Designing a minibinder against Mycobacterium Phd_YefM

The site on this Phd_YefM protein from Mycobacterium presented a surface crowded with arginines, spread over helices, a strand and a loop. An arginine offers a charged tip that donates hydrogen bonds and a hydrocarbon stem against which other groups can rest. A partner covering several of them must replace the water it displaces with well-placed contacts of its own.

Target sequence: MEHTIGIGQLRGATCAYLRQVAAGESLYVKRRGRVVARIEAVPKGAPGGGTGQSVASPPHPVVVDLSHFRSHAGRYFDRVAAGESIVIVHQGGQLARISG

Starting binder, 94 residues: MTEKEADEFAASIKKMFEKSDFDVDIDVDENLNDPKYWDVTVVISKKDGSKKEMTEKLAKYYYYEIGGLSTFIAGMRYFYDAEIGMVIIVVLLN

This is the structural model for those sequences.
Amino acid sequence: MEHTIGIGQLRGATCAYLRQVAAGESLYVKRRGRVVARIEAVPKGAPGGGTGQSVASPPHPVVVDLSHFRSHAGRYFDRVAAGESIVIVHQGGQLARISG
Amino acid sequence: MTEKEADEFAASIKKMFEKSDFDVDIDVDENLNDPKYWDVTVVISKKDGSKKEMTEKLAKYYYYEIGGLSTFIAGMRYFYDAEIGMVIIVVLLN
Repeated sequence: MEHTIGIGQLRGATCAYLRQVAAGESLYVKRRGRVVARIEAVPKGAPGGGTGQSVASPPHPVVVDLSHFRSHAGRYFDRVAAGESIVIVHQGGQLARISG
Repeated sequence: MTEKEADEFAASIKKMFEKSDFDVDIDVDENLNDPKYWDVTVVISKKDGSKKEMTEKLAKYYYYEIGGLSTFIAGMRYFYDAEIGMVIIVVLLN
């Protein structure tokens, strides 16, 4: 399922939203009336074996710890808007991928 | 309240923390229910490499300092997360 939320909503309940993503939901994040990012489960496996995100030259994602993401999310969404992708990790596990 | 005025308020907060021991991360967004209002979300946390922690006492201090920056503040709230040393301050501008 897919949901659209504001960046303030995301920041106010980050862990709850990331649990929804881990359960198979996708989130679209809005800033100032524009969708600027999608948050989804991390694709698994070798090249070409992911959840449809495999490409010939995939972006090299920035890996960020959950705590740092929670405290600096605005900066990470700025980087996503500029073309980077983000993988959020916590306790050695990948929680979500954020892309533009 | 205009987008420019909301951005100026956010800039004043960024300047408050410019050479501080803390990182500040701010989002300015239209209020979901009424676009005449603006939500400014201010997140303050430990600067990378710093040993200075955001305590609840400091979080409350900054909450009140931010509350004194503008006469257009229609409401404010904060949430302090002791586990990671972070405060989220949400300001409603009119």

All structures and changes in binding described here were computed, and none was measured. Each variant carried mutations in the binder and was compared with the parent sequence, the best design up to that point.

At the outset, the binder's first strand supplied Asp23, Asp25, Asp27 and Asp29 to the interface. Its first helix faced target Arg32, while binder Asp81, Ile84 and Met86 gathered around target Arg70.

1. Aspartate 23 to glutamate and isoleucine 84 to methionine had a negative predicted effect. Glu23 kept the hydrogen bond to target His72, and Met84 added target Leu66 to its neighbours. However, binder Val24 and Asp25 each lost a hydrogen bond to target Arg75, which may have outweighed the added packing.

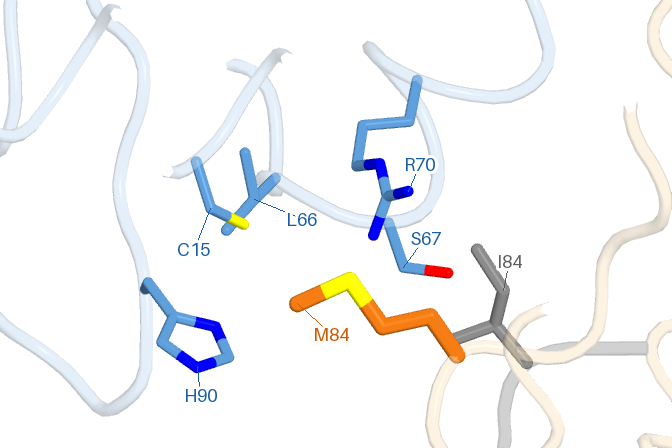
Isoleucine 84 to methionine near target Leu66, Ser67 and Arg70, with the old side chain gray, the new one orange and target residues blue. In every panel, a dashed line is a polar contact in that particular model; only those that persist from model to model count as bonds in the text.

2. With glutamate 3 to leucine, aspartate 25 to glycine and aspartate 81 to serine, the variant was expected to be a much weaker binder. The three acids had formed salt bridges to the target: Glu3 with Arg32, Asp25 with Arg11 and Arg75, and Asp81 with Arg70. Their neutral replacements made little or no contact and the binder shifted, consistent with a loss of charge pairing.

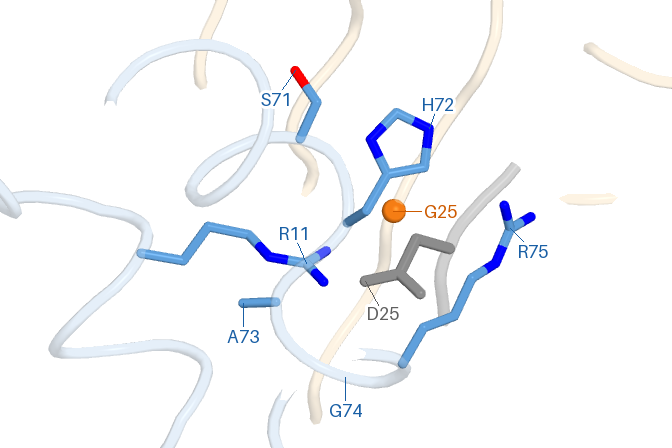
Aspartate 25 to glycine near target Arg11, His72, Gly74 and Arg75.

3. The predicted effect of aspartate 23 to histidine, isoleucine 84 to glutamine and methionine 86 to tyrosine was strongly negative. His23 lost hold of target His72, and neither Gln84 nor Tyr86 lay against target Arg70 as their predecessors had. Tyr86 found a hydrogen bond to the backbone of target Ser67, apparently poor compensation in a complex whose geometry had shifted.

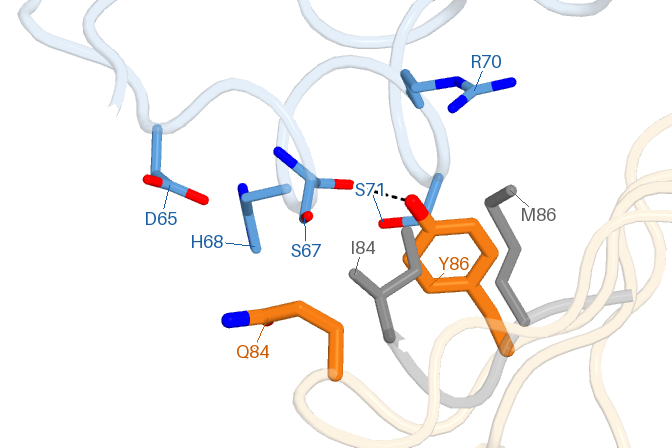
Methionine 86 to tyrosine and isoleucine 84 to glutamine near target Ser67, Arg70 and Ser71.

4. Glutamate 3 to isoleucine, leucine 32 to isoleucine and aspartate 81 to phenylalanine gave a much weaker predicted binder. No reliable arrangement of the complex emerged. The exchange at binder position 32, beside target Gln9, was chemically mild, whereas the other two removed the acids paired with target Arg32 and Arg70 and seemed likelier causes.

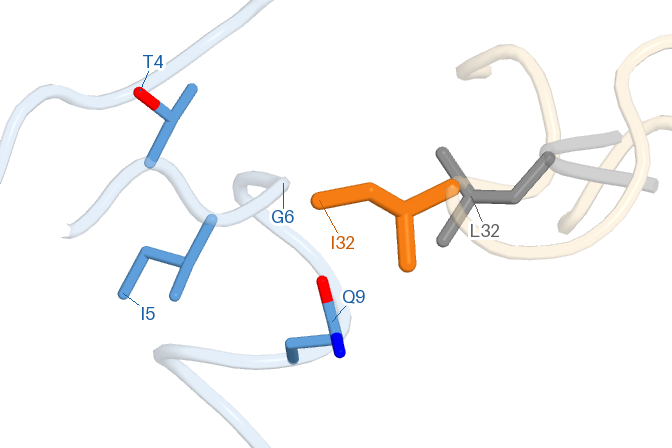
Leucine 32 to isoleucine near target Ile5, Gly6 and Gln9.

5. For aspartate 7 to glutamine, aspartate 23 to glutamate and aspartate 29 to glutamate, the predicted effect was sharply negative. The binder could not be placed with confidence. Asp7 had paired with the charge of target Arg32 and Asp29 had bonded to its backbone, so neutralizing one and lengthening the other may have disturbed both holds.

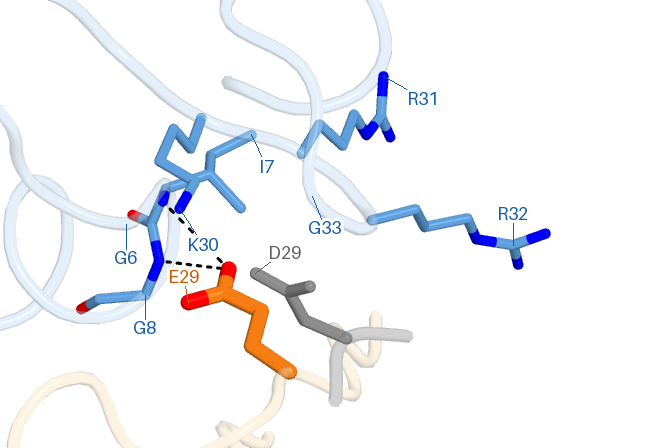
Aspartate 29 to glutamate near target Arg31, Arg32 and Gly33.

6. A weaker binder was expected from glutamate 3 to aspartate, aspartate 27 to asparagine and serine 45 to glycine. The shorter Asp3 scarcely reached target Arg32, and Gly45 gave up a marginal contact. Asn27 still rested on target Ile7 but, lacking a charge, forfeited the salt bridges to target Arg11 and Arg31. Binder Asp23 gained a salt bridge to target Arg75 as Asp25 lost its own.

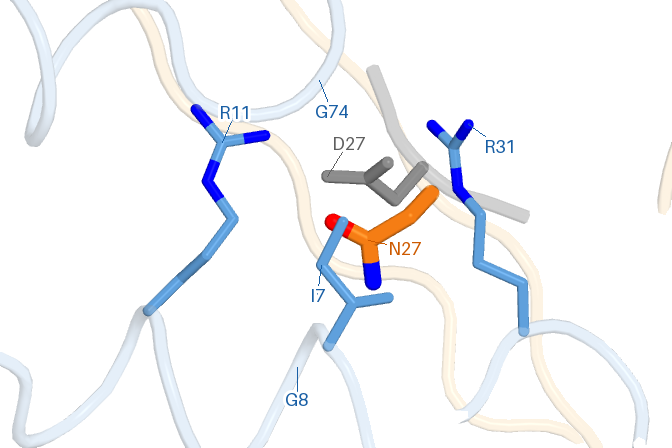
Aspartate 27 to asparagine near target Ile7, Arg11 and Arg31.

7. Lysine 46 to serine together with isoleucine 88 to valine was negative in its predicted effect. Position 46 made no lasting contact in either form, and Val88, like Ile88, only grazed target Arg11. Binder Asp25 nevertheless lost its bonds to target Arg75, a change that the contacts at the mutated positions did not explain.

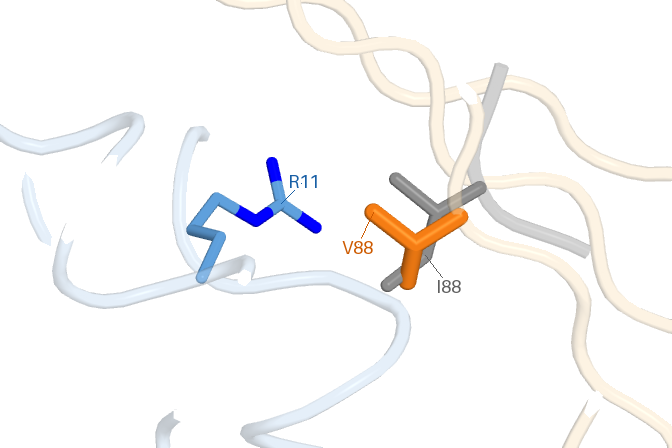
Isoleucine 88 to valine near target Arg11.

8. Glutamate 3 to tryptophan, leucine 32 to isoleucine and isoleucine 88 to arginine produced a variant expected to be a stronger binder. Trp3 gave up the salt bridge to target Arg32 but still lay against it, and a broad aromatic ring is well suited to an arginine's flat, charged end. Ile32 kept the contact with target Gln9. The long Arg88 settled against target Arg11, which isoleucine had hardly reached; despite their like charges, arginines can stack, especially with acids nearby. Binder Val28 and Asp29 lost some contacts, and no single mutation could be credited. All three were carried into the new parent sequence.

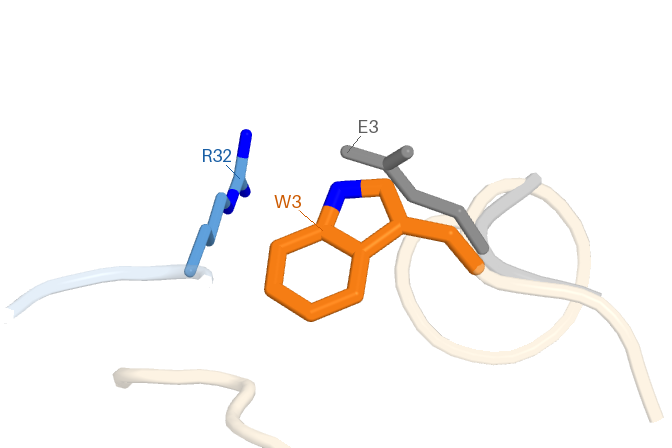
Glutamate 3 to tryptophan beside target Arg32.

9. Aspartate 23 to glutamate and aspartate 25 to glutamate had a strongly negative predicted effect. Both charges were preserved, yet no dependable complex was found. Asp25 had bridged target Arg11 and Arg75 while bonding to the backbone of target Gly74 and Arg75, a network that an extra methylene could plausibly put out of register.

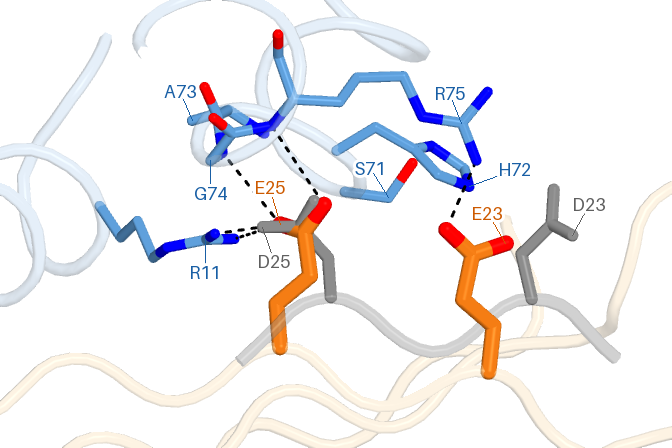
Aspartate 25 to glutamate and aspartate 23 to glutamate near target Arg11, His72 and Arg75.

10. The variant with aspartate 23 to glutamate and arginine 88 to asparagine was expected to be a far weaker binder. Glu23 kept its bond to target His72 and gained a salt bridge to target Arg75, while Asn88 exchanged packing on target Arg11 for a hydrogen bond to its backbone. As in the first variant, Glu23 was accompanied by Asp25 losing contact with target Gly74 and the Arg75 backbone, suggesting that the longer acid unsettled its neighbour.

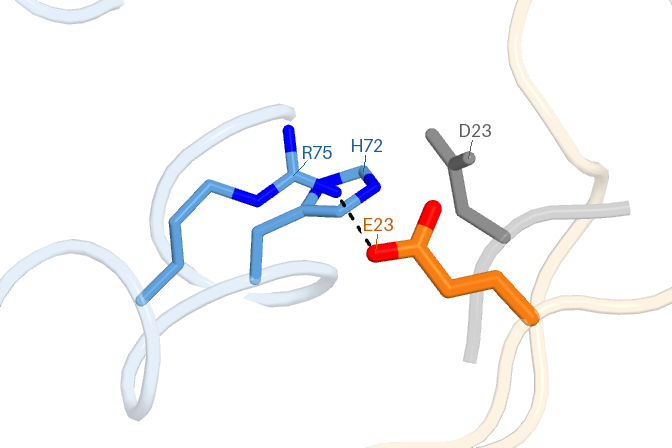
Aspartate 23 to glutamate near target His72 and Arg75.

11. A large negative effect was predicted for aspartate 25 to lysine, aspartate 29 to glutamate and methionine 86 to tyrosine. The binding geometry was left uncertain. Lys25 put a positive charge where an acid had joined target Arg11 and Arg75, making repulsion a likely contributor, although the other two mutations also altered contact residues.

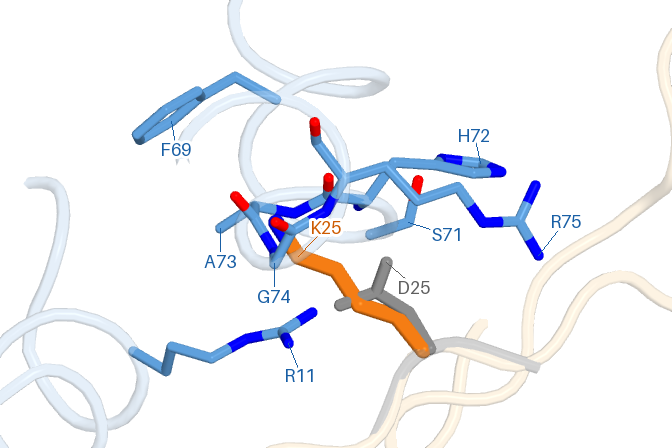
Aspartate 25 to lysine, laid onto the parent's pose, near target Arg11, Gly74 and Arg75.

12. Serine 45 to histidine and arginine 88 to asparagine made for a much weaker predicted binder. No trustworthy placement was obtained. Ser45 had only brushed target Ser71 and His72, perhaps leaving too little room for a ring, and Asn88 lacked the length that had brought Arg88 against target Arg11.

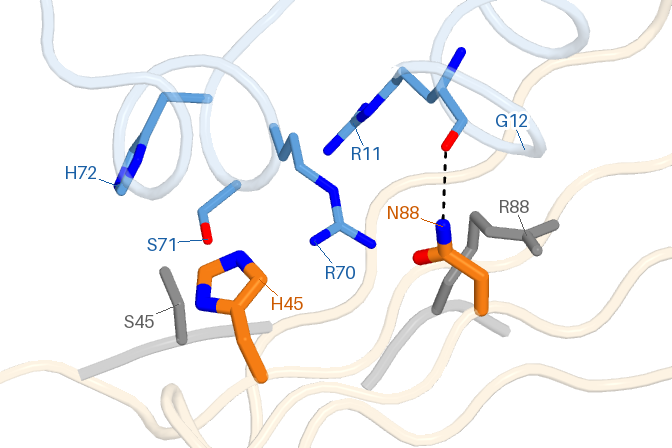
Arginine 88 to asparagine and serine 45 to histidine near target Arg11, Ser71 and His72.

13. The predicted effect of serine 50 to glycine and glycine 75 to arginine was positive. Neither binder position, the first in a loop and the second in the third strand, made steady contact with the target before or after. Any benefit was presumably indirect, since glycine accommodates turns and arginine generally suits a strand better than glycine does. Both mutations joined the parent sequence.

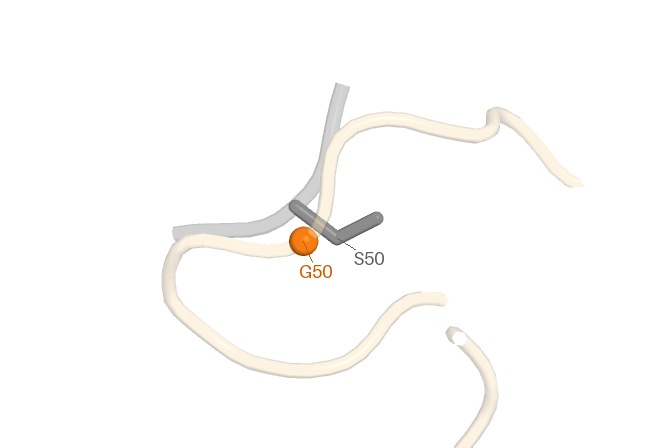
Serine 50 to glycine, with no target residue close enough to be drawn.

14. Aspartate 23 to glutamate, valine 24 to alanine and aspartate 25 to valine were together expected to give a much weaker binder. The model offered no convincing complex. Val24 had bonded to target Arg75 through its backbone, which alanine could in principle also do, but the side chain of Val25 could supply none of aspartate's salt bridges or hydrogen bonds.

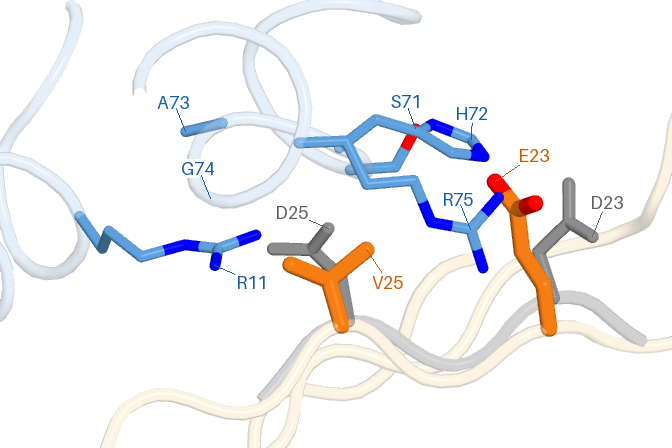
Aspartate 25 to valine and aspartate 23 to glutamate, laid onto the parent's pose, near target Arg11, His72 and Arg75.

15. With tryptophan 3 to tyrosine, aspartate 7 to asparagine and serine 45 to tryptophan, the predicted effect was heavily negative. The binder's position could not be established. Target Arg32 was offered a smaller ring and deprived of its acidic partner, while Trp45 may have crowded target Ser71 and His72.

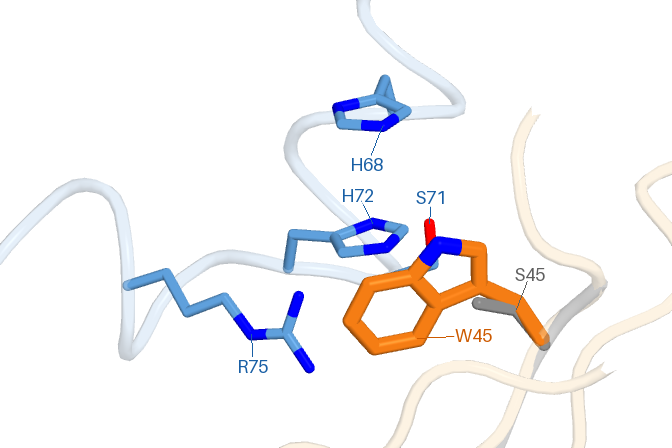
Serine 45 to tryptophan, laid onto the parent's pose, near target His68, Ser71 and His72.

16. From glutamate 30 to glutamine and tryptophan 38 to tyrosine came a variant expected to be a stronger binder. These positions, in the binder's first and second strands, had no persistent contact with the target in either form, so contacts did not account for the gain. Both mutations were kept in the parent sequence.

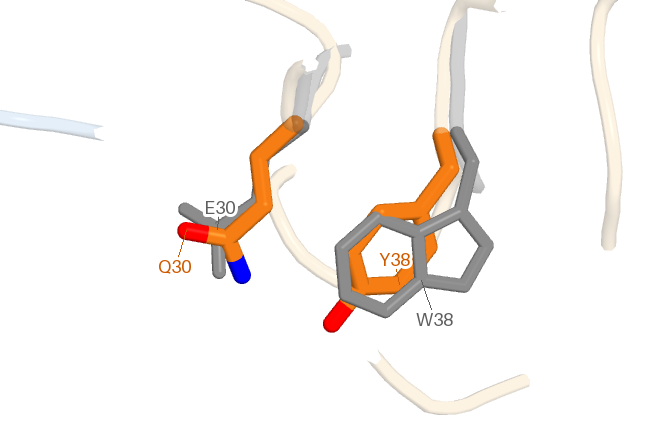
Glutamate 30 to glutamine and tryptophan 38 to tyrosine, with no target residue close enough to be drawn.

17. Valine 28 to leucine and arginine 88 to valine had a markedly negative predicted effect. Leu28 remained at the fringe of target Arg32, and the short Val88 only skimmed target Arg11. Although binder Asp29 gained some packing, binder Asp7 lost its salt bridge to target Arg32, and binder Asp25 and Asp48 lost hydrogen bonds to target Arg75 and His68, respectively.

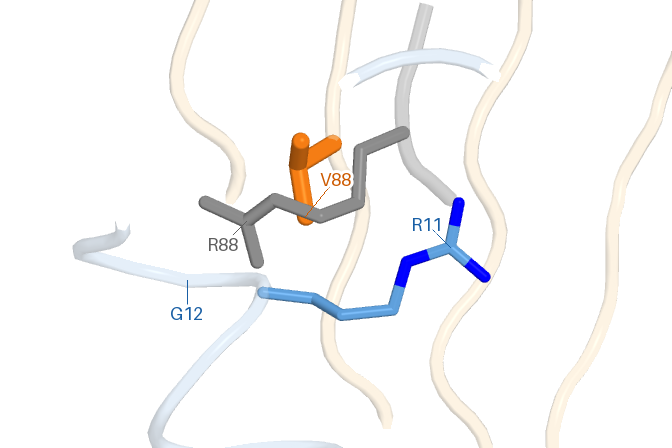
Arginine 88 to valine near target Arg11 and Gly12.

18. A far weaker binder was predicted for tryptophan 3 to arginine, valine 43 to leucine and arginine 88 to valine. No credible binding arrangement resulted. Arg3 placed a like charge beside target Arg32, and the other two mutations reshaped the surface that had rested on target Arg11; any of them could have contributed.

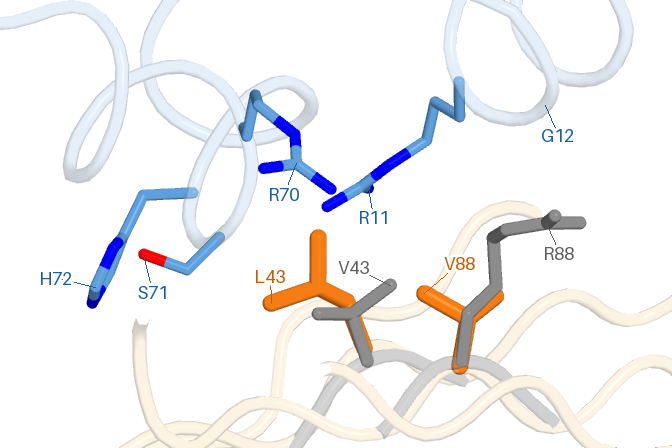
Valine 43 to leucine and arginine 88 to valine, laid onto the parent's pose, near target Arg11 and Ser71.

19. For valine 28 to tyrosine and methionine 86 to glutamine, the predicted effect was strongly negative. The complex was again poorly defined. Met86 had provided a flexible, nonpolar surface for target Arg70 and Ser71, which a polar amide may have matched badly, though the added bulk at position 28 could equally have been responsible.

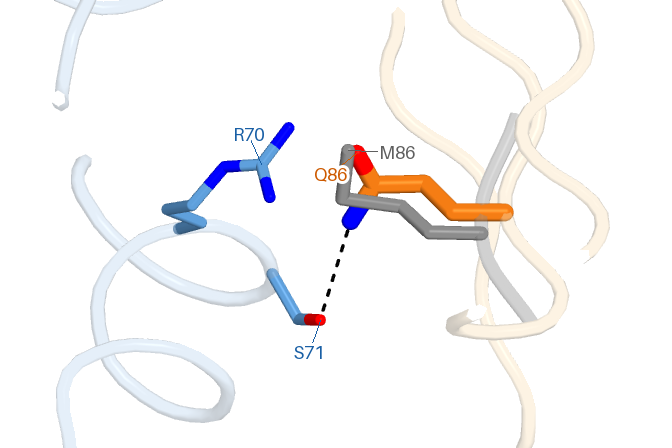
Methionine 86 to glutamine near target Arg70 and Ser71.

The best design was variant 16, which also carried the mutations of variants 8 and 13. Its interface was modelled with confidence, and it was expected to be a much stronger binder than the starting design.

Final sequence: MTWKEADEFAASIKKMFEKSDFDVDIDVDQNINDPKYYDVTVVISKKDGGKKEMTEKLAKYYYYEIGGLSTFIARMRYFYDAEIGMVRIVVLLN

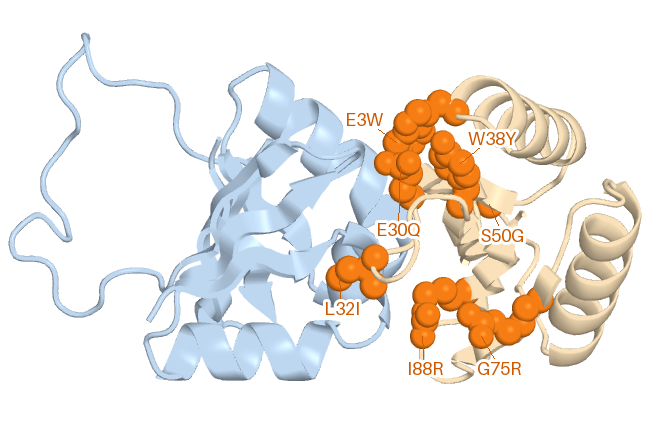
The whole final complex, with the target pale blue, the binder pale orange and side chains that differ from the start as orange spheres.

The predictions favored a row of short acids along the binder's first strand: Asp23 at target His72, Asp25 between target Arg11 and Arg75, Asp27 at target Arg31, and Asp29 at the backbone of target Arg32. Binder Asp7 and Asp81 supplied further salt bridges to target Arg32 and Arg70, and binder Asp48 bonded to target His68. Around these polar contacts, the preferred packing came from an aromatic Trp3 on target Arg32, Val43 and a long Arg88 on target Arg11, and nonpolar Ile84 and Met86 on target Arg70.

The predictions disfavored variants that lengthened or neutralized the interface aspartates, reversed the charge at position 25, put a ring at position 45, replaced Met86 with a polar residue or shortened Arg88. Because mutations always came in groups, these preferences remained inferences. Two of the three gains arose away from the contacts, so the predictions also favored adjusting the binder's framework while leaving its aspartates in place.